Q: The target is a bacterial octanoyltransferase: MSNDEGLGSAADVGRLTNIPHHLLFVEHSPVYTLGKSGKEEHILIPPEEMAARGIEYFHINRGGDITFHGPQQVVGYPIIDLEQFKTDLGWYLRSLEEVIIRTMAEYGLKGERSKGETGVWLDPDIPGRERKICAMGIKCSRWITMHGFAFNINTDLSYFDHIVPCGIVGKQVTSLQKELGRAVDFEEVKIRLRKHFEEVFDVKLQE

The starting minibinder is: MSAERAFDLLYRYSIALLETLREVGKLSDSEAERYRAELERAYAEGDARGIERAQAEFESNGVERVVPRR

Here is the predicted structure of the unmutated complex.
């Protein structure tokens, strides 16, 4: 493919160089998704009961194990070209964690990373109190990212009682609502997430 | 960035966005297959406008908050 056959002009080149980044926010109906490293035995509820409760179930190609998406959880899907930043998936994941941590700080909460695990936690170093507030699982193809993070805002956490994420019994989940003892403005959280994503990645987003 | 690299980036980005929209349920499998074929044809022909046109069609379905199949 040559520049002369398909691109036509310098204006086309300039136009094309400004479109590579999106951050999509999605609020799902109740669904369990099983990632590439997942095992169906980590699902504690039979298919018949899932259907009766209106819970869908899918295998998907992200990293990680079983997780839950549903109402009042922000699922963020960053679609970015890491070659314009740093071709380092660890850096990318830690950058997503930073976005969440900064957003939580606006609510007076200390989000933390947990050694050897992805996502954002509270009290990860206090045995019996470790609780995940944001799960992360990604896929990257030729440095273009897919999938992303699931951040519990006012999420009905009882849905997590039916799964054993990563096969780890005893690890808890939480939400902004649970930590603050009050419902949180869902739209406000999305605004703050966009702000901190732009800050951490030094970008302007198109949605 | 060279024009050739920019064109390749546009294509790769459009494919990633398309697959994301399919996976979150904003596009059906058959719609995603059709758009993928359109993108592949436009890429093979060096047709940047064709890629942009296809993306604009399927991206508009991604603006709304949806109850996804996935």
């Amino acid at each position: 493919m040559s520049n002369d056959e398909g691109l036509g002009s310098a204006a086309d080149v300039g136009r094309l160089t400004n479109i590579p980044h999106h951050l999509l926010f999605v609020e799902h109906s109740p669904v369990y998704t099983l990632g590439k490293s997942g095992k169906e035995e980590h699902i504690l509820i039979p298919p018949e009961e899932m259907a009766a409760r209106g819970i869908e179930y899918f295998h998907i190609n992200r990293g990680g194990d079983i997780t839950f998406h549903g109402p009042q959880q922000v699922v963020g899907y960053p679609i970015i070209d890491l070659e314009q930043f740093k071709t380092d998936l660890g850096w990318y994941l830690r950058s997503l964690e930073e976005v969440i941590i900064r957003t939580m700080a606006e609510y007076g909460l200390k989000g933390e990373r947990s050694k050897g695990e992805t996502g954002v936690w509270l009290d990860p170093d206090i045995p019996g109190r470790e609780r995940k507030i944001c799960a992360m699982g990604i896929k990257c193809s030729r440095w273009i990212t897919m999938h992303g993070f699931a951040f519990n805002i006012n999420t009905d956490l009882s849905y997590f009682d039916h799964i054993v994420p990563c096969g780890i019994v005893g690890k808890q989940v939480t939400s902004l609502q649970k930590e603050l003892g009050r419902a949180v403005d869902f739209e406000e959280v999305k605004i703050r997430l966009r702000k901190h994503f732009e800050e951490v990645f030094d970008v302007k987003l198109q949605e | 960035m060279s024009a050739e690299r920019a064109f390749d980036l546009l294509y790769r980005y459009s494919i990633a966005l398309l697959e994301t929209l399919r996976e979150v349920g904003k596009l059906s499998d058959s719609e995603a297959e059709r758009y993928r074929a359109e993108l592949e044809r436009a890429y093979a022909e060096g047709d940047a406008r064709g890629i942009e046109r296809a993306q604009a069609e399927f991206e508009s379905n991604g603006v709304e908050r949806v109850v996804p199949r996935r």

A: All structures and effects on binding here are computed, not measured.

Q: What does changing the binder's glutamate 59 to aspartate do?

A: Glu59 hydrogen-bonds to the target's His22. The edit is a predicted loss, leaving no reliable pose. Aspartate may be too short to reach.

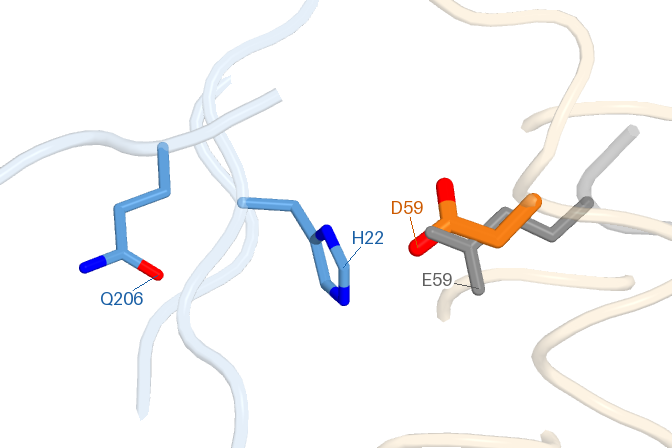
Glutamate 59 to aspartate near His22 and Gln206, with the old side chain gray, the new orange and target residues blue. These views use one predicted model apiece and draw its polar contacts as dashes; the text goes by what most predictions agree on, which may be fewer bonds.

Q: And glutamate 4 to asparagine?

A: Glu4 only grazes the target's Leu7. By the model, this variant is less likely to bind. Its placement is uncertain, which so faint a contact doesn't explain.

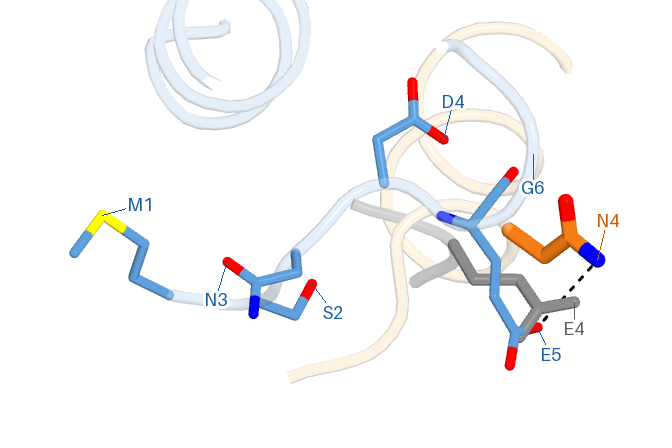
Glutamate 4 to asparagine beside target Met1 through Gly6.

Q: What about glutamate 23 to methionine, alanine 44 to phenylalanine, glycine 46 to leucine and aspartate 47 to tyrosine?

A: Glu23 hydrogen-bonds to target His147, Gly46 brushes the target's N-terminus, and the others lack steady contacts. Together they give a predicted loss, with no dependable pose and no single edit to blame.

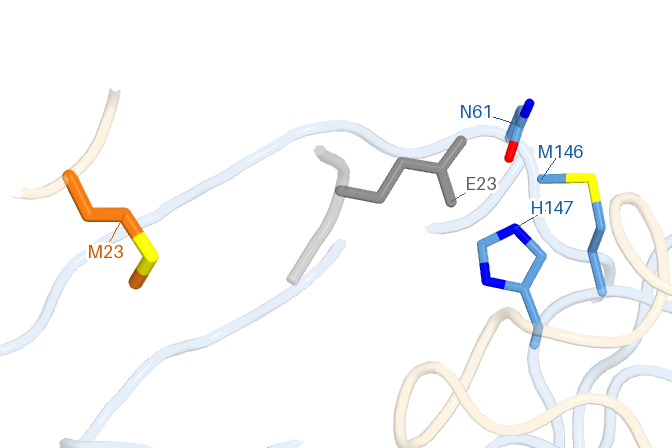
Glutamate 23 to methionine, overlaid on the baseline pose, near target Met146 and His147.

Q: Glutamate 4 to isoleucine, alanine 6 to valine, tyrosine 13 to leucine and alanine 16 to tryptophan?

A: In this first helix, Glu4 and Ala6 hardly touch the target. Tyr13 lies against target Pro20, His21, His22 and Ile79, hydrogen-bonding to His22, and Ala16 meets target Met146. Predicted binding is about unchanged, so the baseline stays. The binder docks differently, with Trp16 on target His22, Leu24 and Ile79 and Leu13 on target Tyr77, perhaps trading comparable contacts.

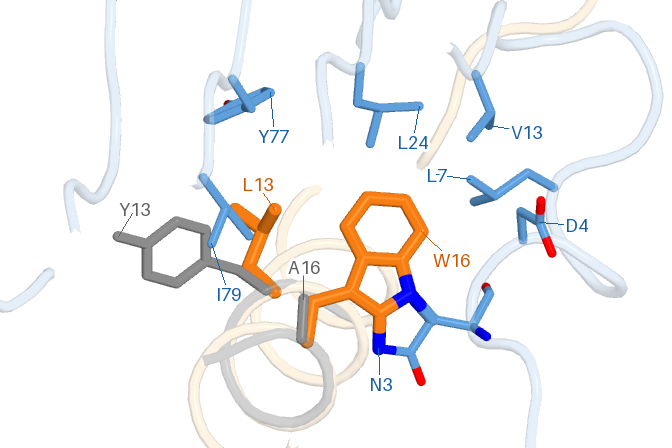
Tyrosine 13 to leucine and alanine 16 to tryptophan, overlaid in the variant's pose, near target Leu24, Tyr77 and Ile79.

Q: Leucine 17 to asparagine?

A: Leu17 rests on target Ile79. The model makes binding less likely and finds no convincing pose. A polar amide probably suits that hydrophobic surface poorly.

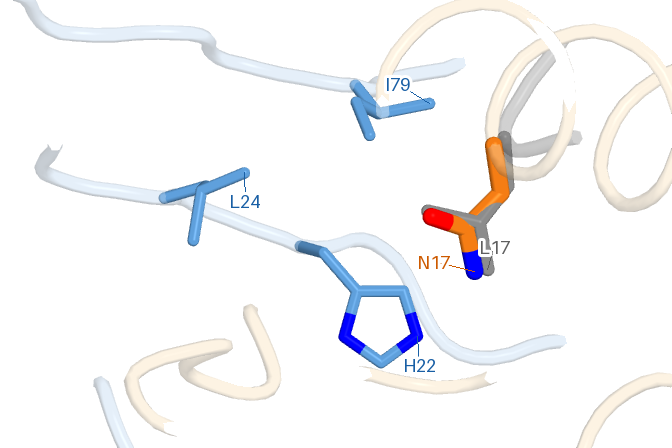
Leucine 17 to asparagine near target His22, Leu24 and Ile79.

Q: Tyrosine 43 to methionine?

A: Tyr43, in the second helix, has no lasting target contact. The result is a predicted loss and an unsettled pose, unexplained by the contacts.

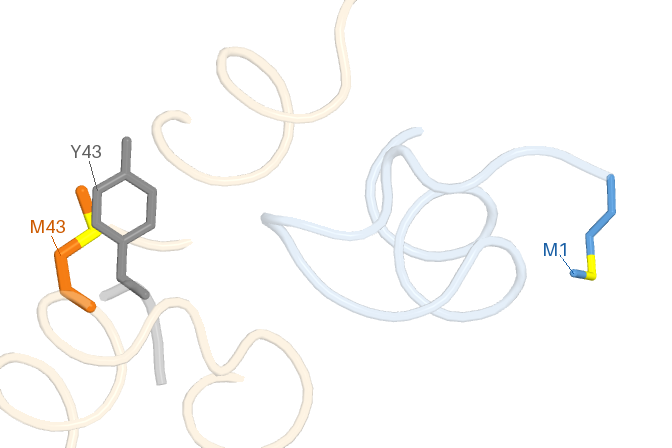
Tyrosine 43 to methionine near target Met1.

Q: How about leucine 9 to phenylalanine, aspartate 47 to proline, glutamate 52 to aspartate and glutamate 59 to lysine?

A: Leu9 touches target Asp81, Glu52 forms a salt bridge with target Arg15, Glu59 bonds to target His22, and Asp47 has no steady partner. Binding is less likely, by the model. No clear pose emerges; disrupting both polar contacts could contribute.

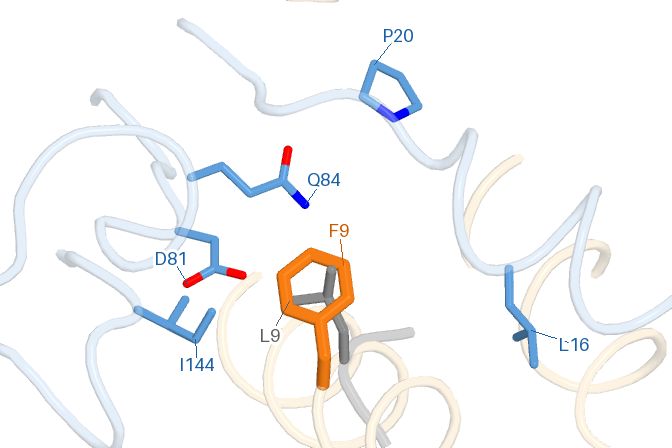
Leucine 9 to phenylalanine near target Asp81, Gln84 and Ile144.

Q: Glutamate 52 to tyrosine alone?

A: This replaces the third helix's partner for target Arg15, and brings a predicted loss. The docking becomes uncertain, plausibly because neutral tyrosine cannot keep the salt bridge.

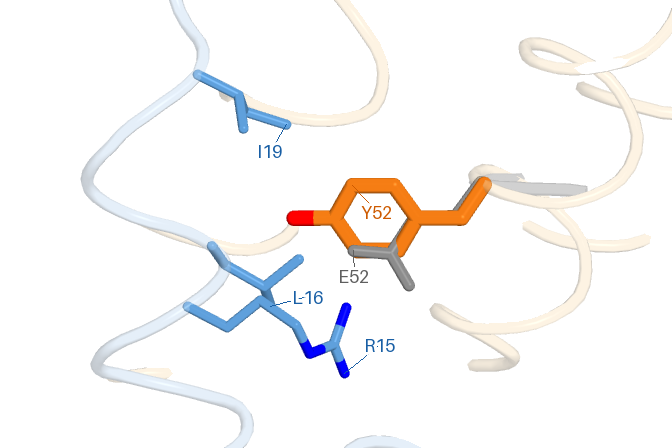
Glutamate 52 to tyrosine, overlaid on the baseline pose, near target Arg15.

Q: Arginine 65 to leucine?

A: Arg65, on the binder's strand, makes no steady target contact. The model rates binding less likely, without a trustworthy pose. The contacts offer no reason.

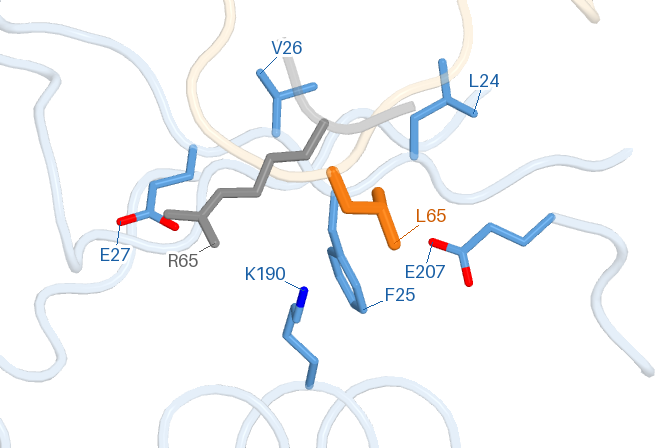
Arginine 65 to leucine, overlaid on the baseline pose, near target Glu27 and Glu207.

Q: Arginine 5 to tyrosine, glutamate 23 to methionine, tyrosine 43 to glutamate and arginine 65 to tyrosine?

A: Arg5 forms a salt bridge with target Glu83 and Glu23 bonds to target His147; the others lack steady partners. The prediction is roughly level, and the baseline stands. In a different pose, Tyr5 meets target His28, Val31 and Phe58, and Met23 meets target Pro20, possibly offsetting the lost polar contacts.

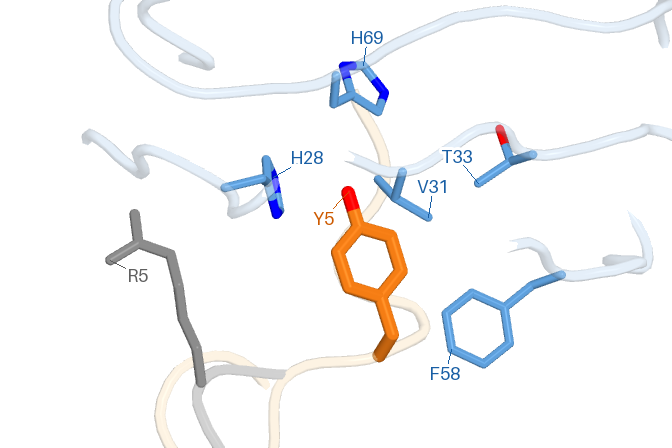
Arginine 5 to tyrosine, overlaid in the variant's pose, near target His28, Val31 and Phe58.

Q: Threonine 20 to isoleucine, alanine 48 to valine, glutamate 52 to tyrosine and arginine 65 to tyrosine?

A: Thr20 sits on target Tyr77 and Ile79, Ala48 on target Leu16, and Glu52 pairs with target Arg15, while Arg65 is unengaged. This is a predicted loss, with no firm placement. Tyr52, unfavorable alone, may contribute.

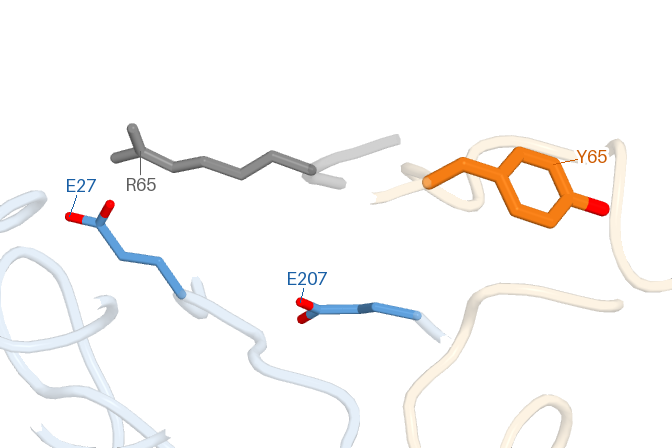
Arginine 65 to tyrosine, overlaid on the baseline pose, near target Glu27 and Glu207.

Q: Leucine 21 to isoleucine?

A: Leu21 just brushes target Leu24. Modelled binding becomes less likely and the pose doubtful. Isoleucine branches near the backbone, which may suit the helix less well.

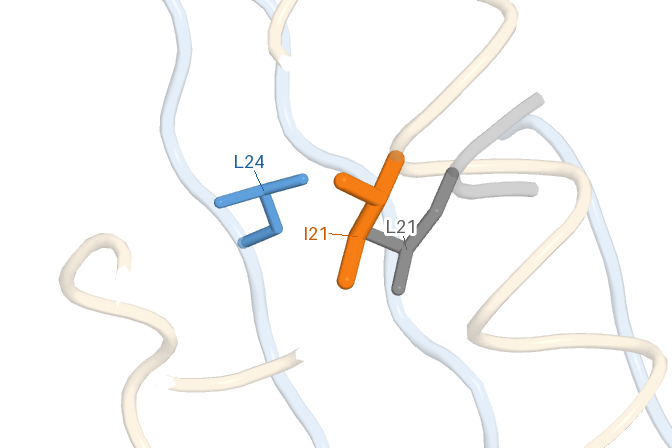
Leucine 21 to isoleucine near target Leu24.

Q: Tyrosine 13 to leucine by itself?

A: Tyr13 lies along target Pro20 to His22 and Ile79, with hydrogen bonds to His22. The edit gives a large predicted gain and becomes the baseline. Leu13 nestles against target His21, Ile79, Ile80 and Ile144. Binder Glu19 picks up target Met146 and binder Pro68 target Phe85, though Glu59 loses its hydrogen bond. A compact nonpolar side chain probably fits these isoleucines better. In the earlier combination, Leu13 faces elsewhere.

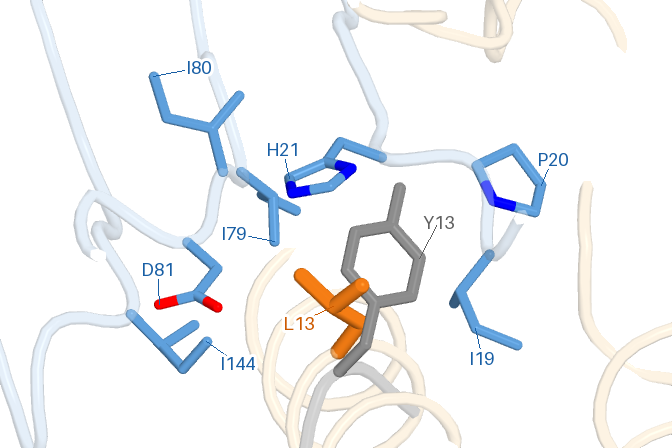
Tyrosine 13 to leucine near target His21, Ile79, Ile80 and Ile144.

Q: From there, alanine 6 to glycine, arginine 12 to lysine, glutamate 19 to valine and glutamate 64 to aspartate?

A: Ala6 touches target Leu16 and Glu19 target Met146. Arg12 bonds to target Arg142's backbone, and Glu64 pairs with target Arg194 and Leu23's backbone. A large predicted loss follows. The binder sits differently: Gly6's backbone bonds to target Glu56, Lys12 and Val19 scarcely reach the target, and Asp64 loses its contacts. Giving up several anchors together is a likely cause.

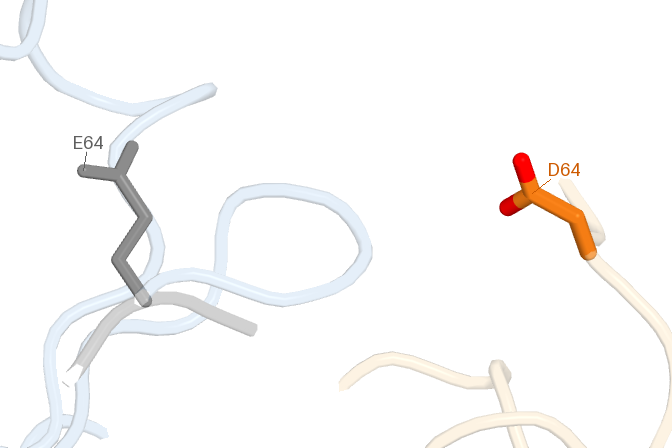
Glutamate 64 to aspartate, overlaid in the variant's pose, with no target residue close enough to draw.

Q: Valine 24 to isoleucine, glutamate 64 to aspartate, arginine 65 to histidine and proline 68 to isoleucine?

A: In the baseline, Val24 touches target Val26, His28 and Tyr77. Glu64 holds target Leu23 and Arg194, Arg65 target Pro20 and Gln206, and Pro68 target Phe85. This variant is more likely to bind, by the model, and all four edits carry forward.

The pose shifts. Ile24 keeps target His28 and Tyr77, Asp64 pairs with target Lys190 and Phe25's backbone, and His65 hydrogen-bonds to target His22. Ile68 bonds to target His21's backbone and settles among target Leu23, Phe197, Val203 and Leu205. Replacing proline frees a backbone NH, which may help strand pairing, but no edit is isolated.

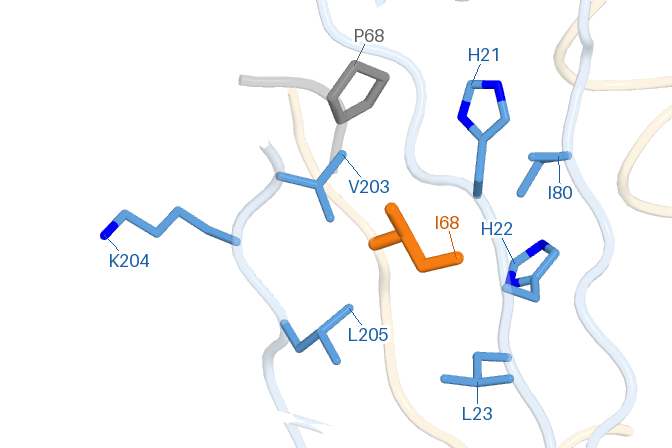
Proline 68 to isoleucine, overlaid in the variant's pose, near target His21, Leu23, Val203 and Leu205.

Q: Arginine 12 to aspartate, leucine 17 to histidine, isoleucine 24 to methionine and arginine 49 to histidine?

A: Arg12 bonds to target Arg142's backbone, Leu17 covers target His22, Leu24 and Ile79, and Ile24 meets target His28 and Tyr77. Arg49 pairs with the target's Asp12, beside its Arg15. The outcome is a predicted loss, so the baseline stays. Binder Asp12 gains a salt bridge to target Arg142, His49 bonds to target Arg15, and Met24 adds target Leu24 and Val26. His17 keeps the same neighbors and may be too polar there, but the contacts don't settle the cause.

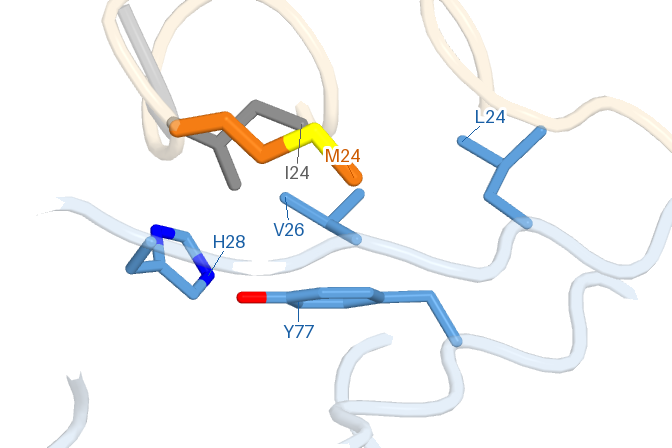
Isoleucine 24 to methionine near target Leu24, Val26, His28 and Tyr77.

Q: Which design is best overall?

A: The one carrying Leu13, Ile24, Asp64, His65 and Ile68, a large predicted gain over the start: MSAERAFDLLYRLSIALLETLREIGKLSDSEAERYRAELERAYAEGDARGIERAQAEFESNGVDHVVIRR

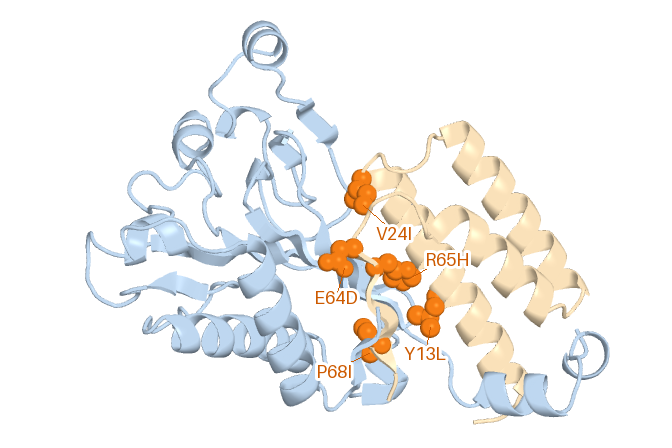
The final complex, target pale blue and binder pale orange, with changed side chains as orange spheres.

Q: What does this target want from a binder?

A: The predictions favor a helix lying across target Tyr77, Ile79, Ile144 and Met146. The clearest preference is leucine over tyrosine at binder position 13, with leucines kept at 17 and 21. They also favor a strand paired with target His21 to Phe25, carrying acidic Asp64, hydrogen-bonding His65 and hydrophobic Ile68, though these and Ile24 are supported only as a group. Glutamate is favored at binder position 52, facing target Arg15. They argue against losing that charge, putting polar residues at 17, or assuming that positions without target contacts are free to change.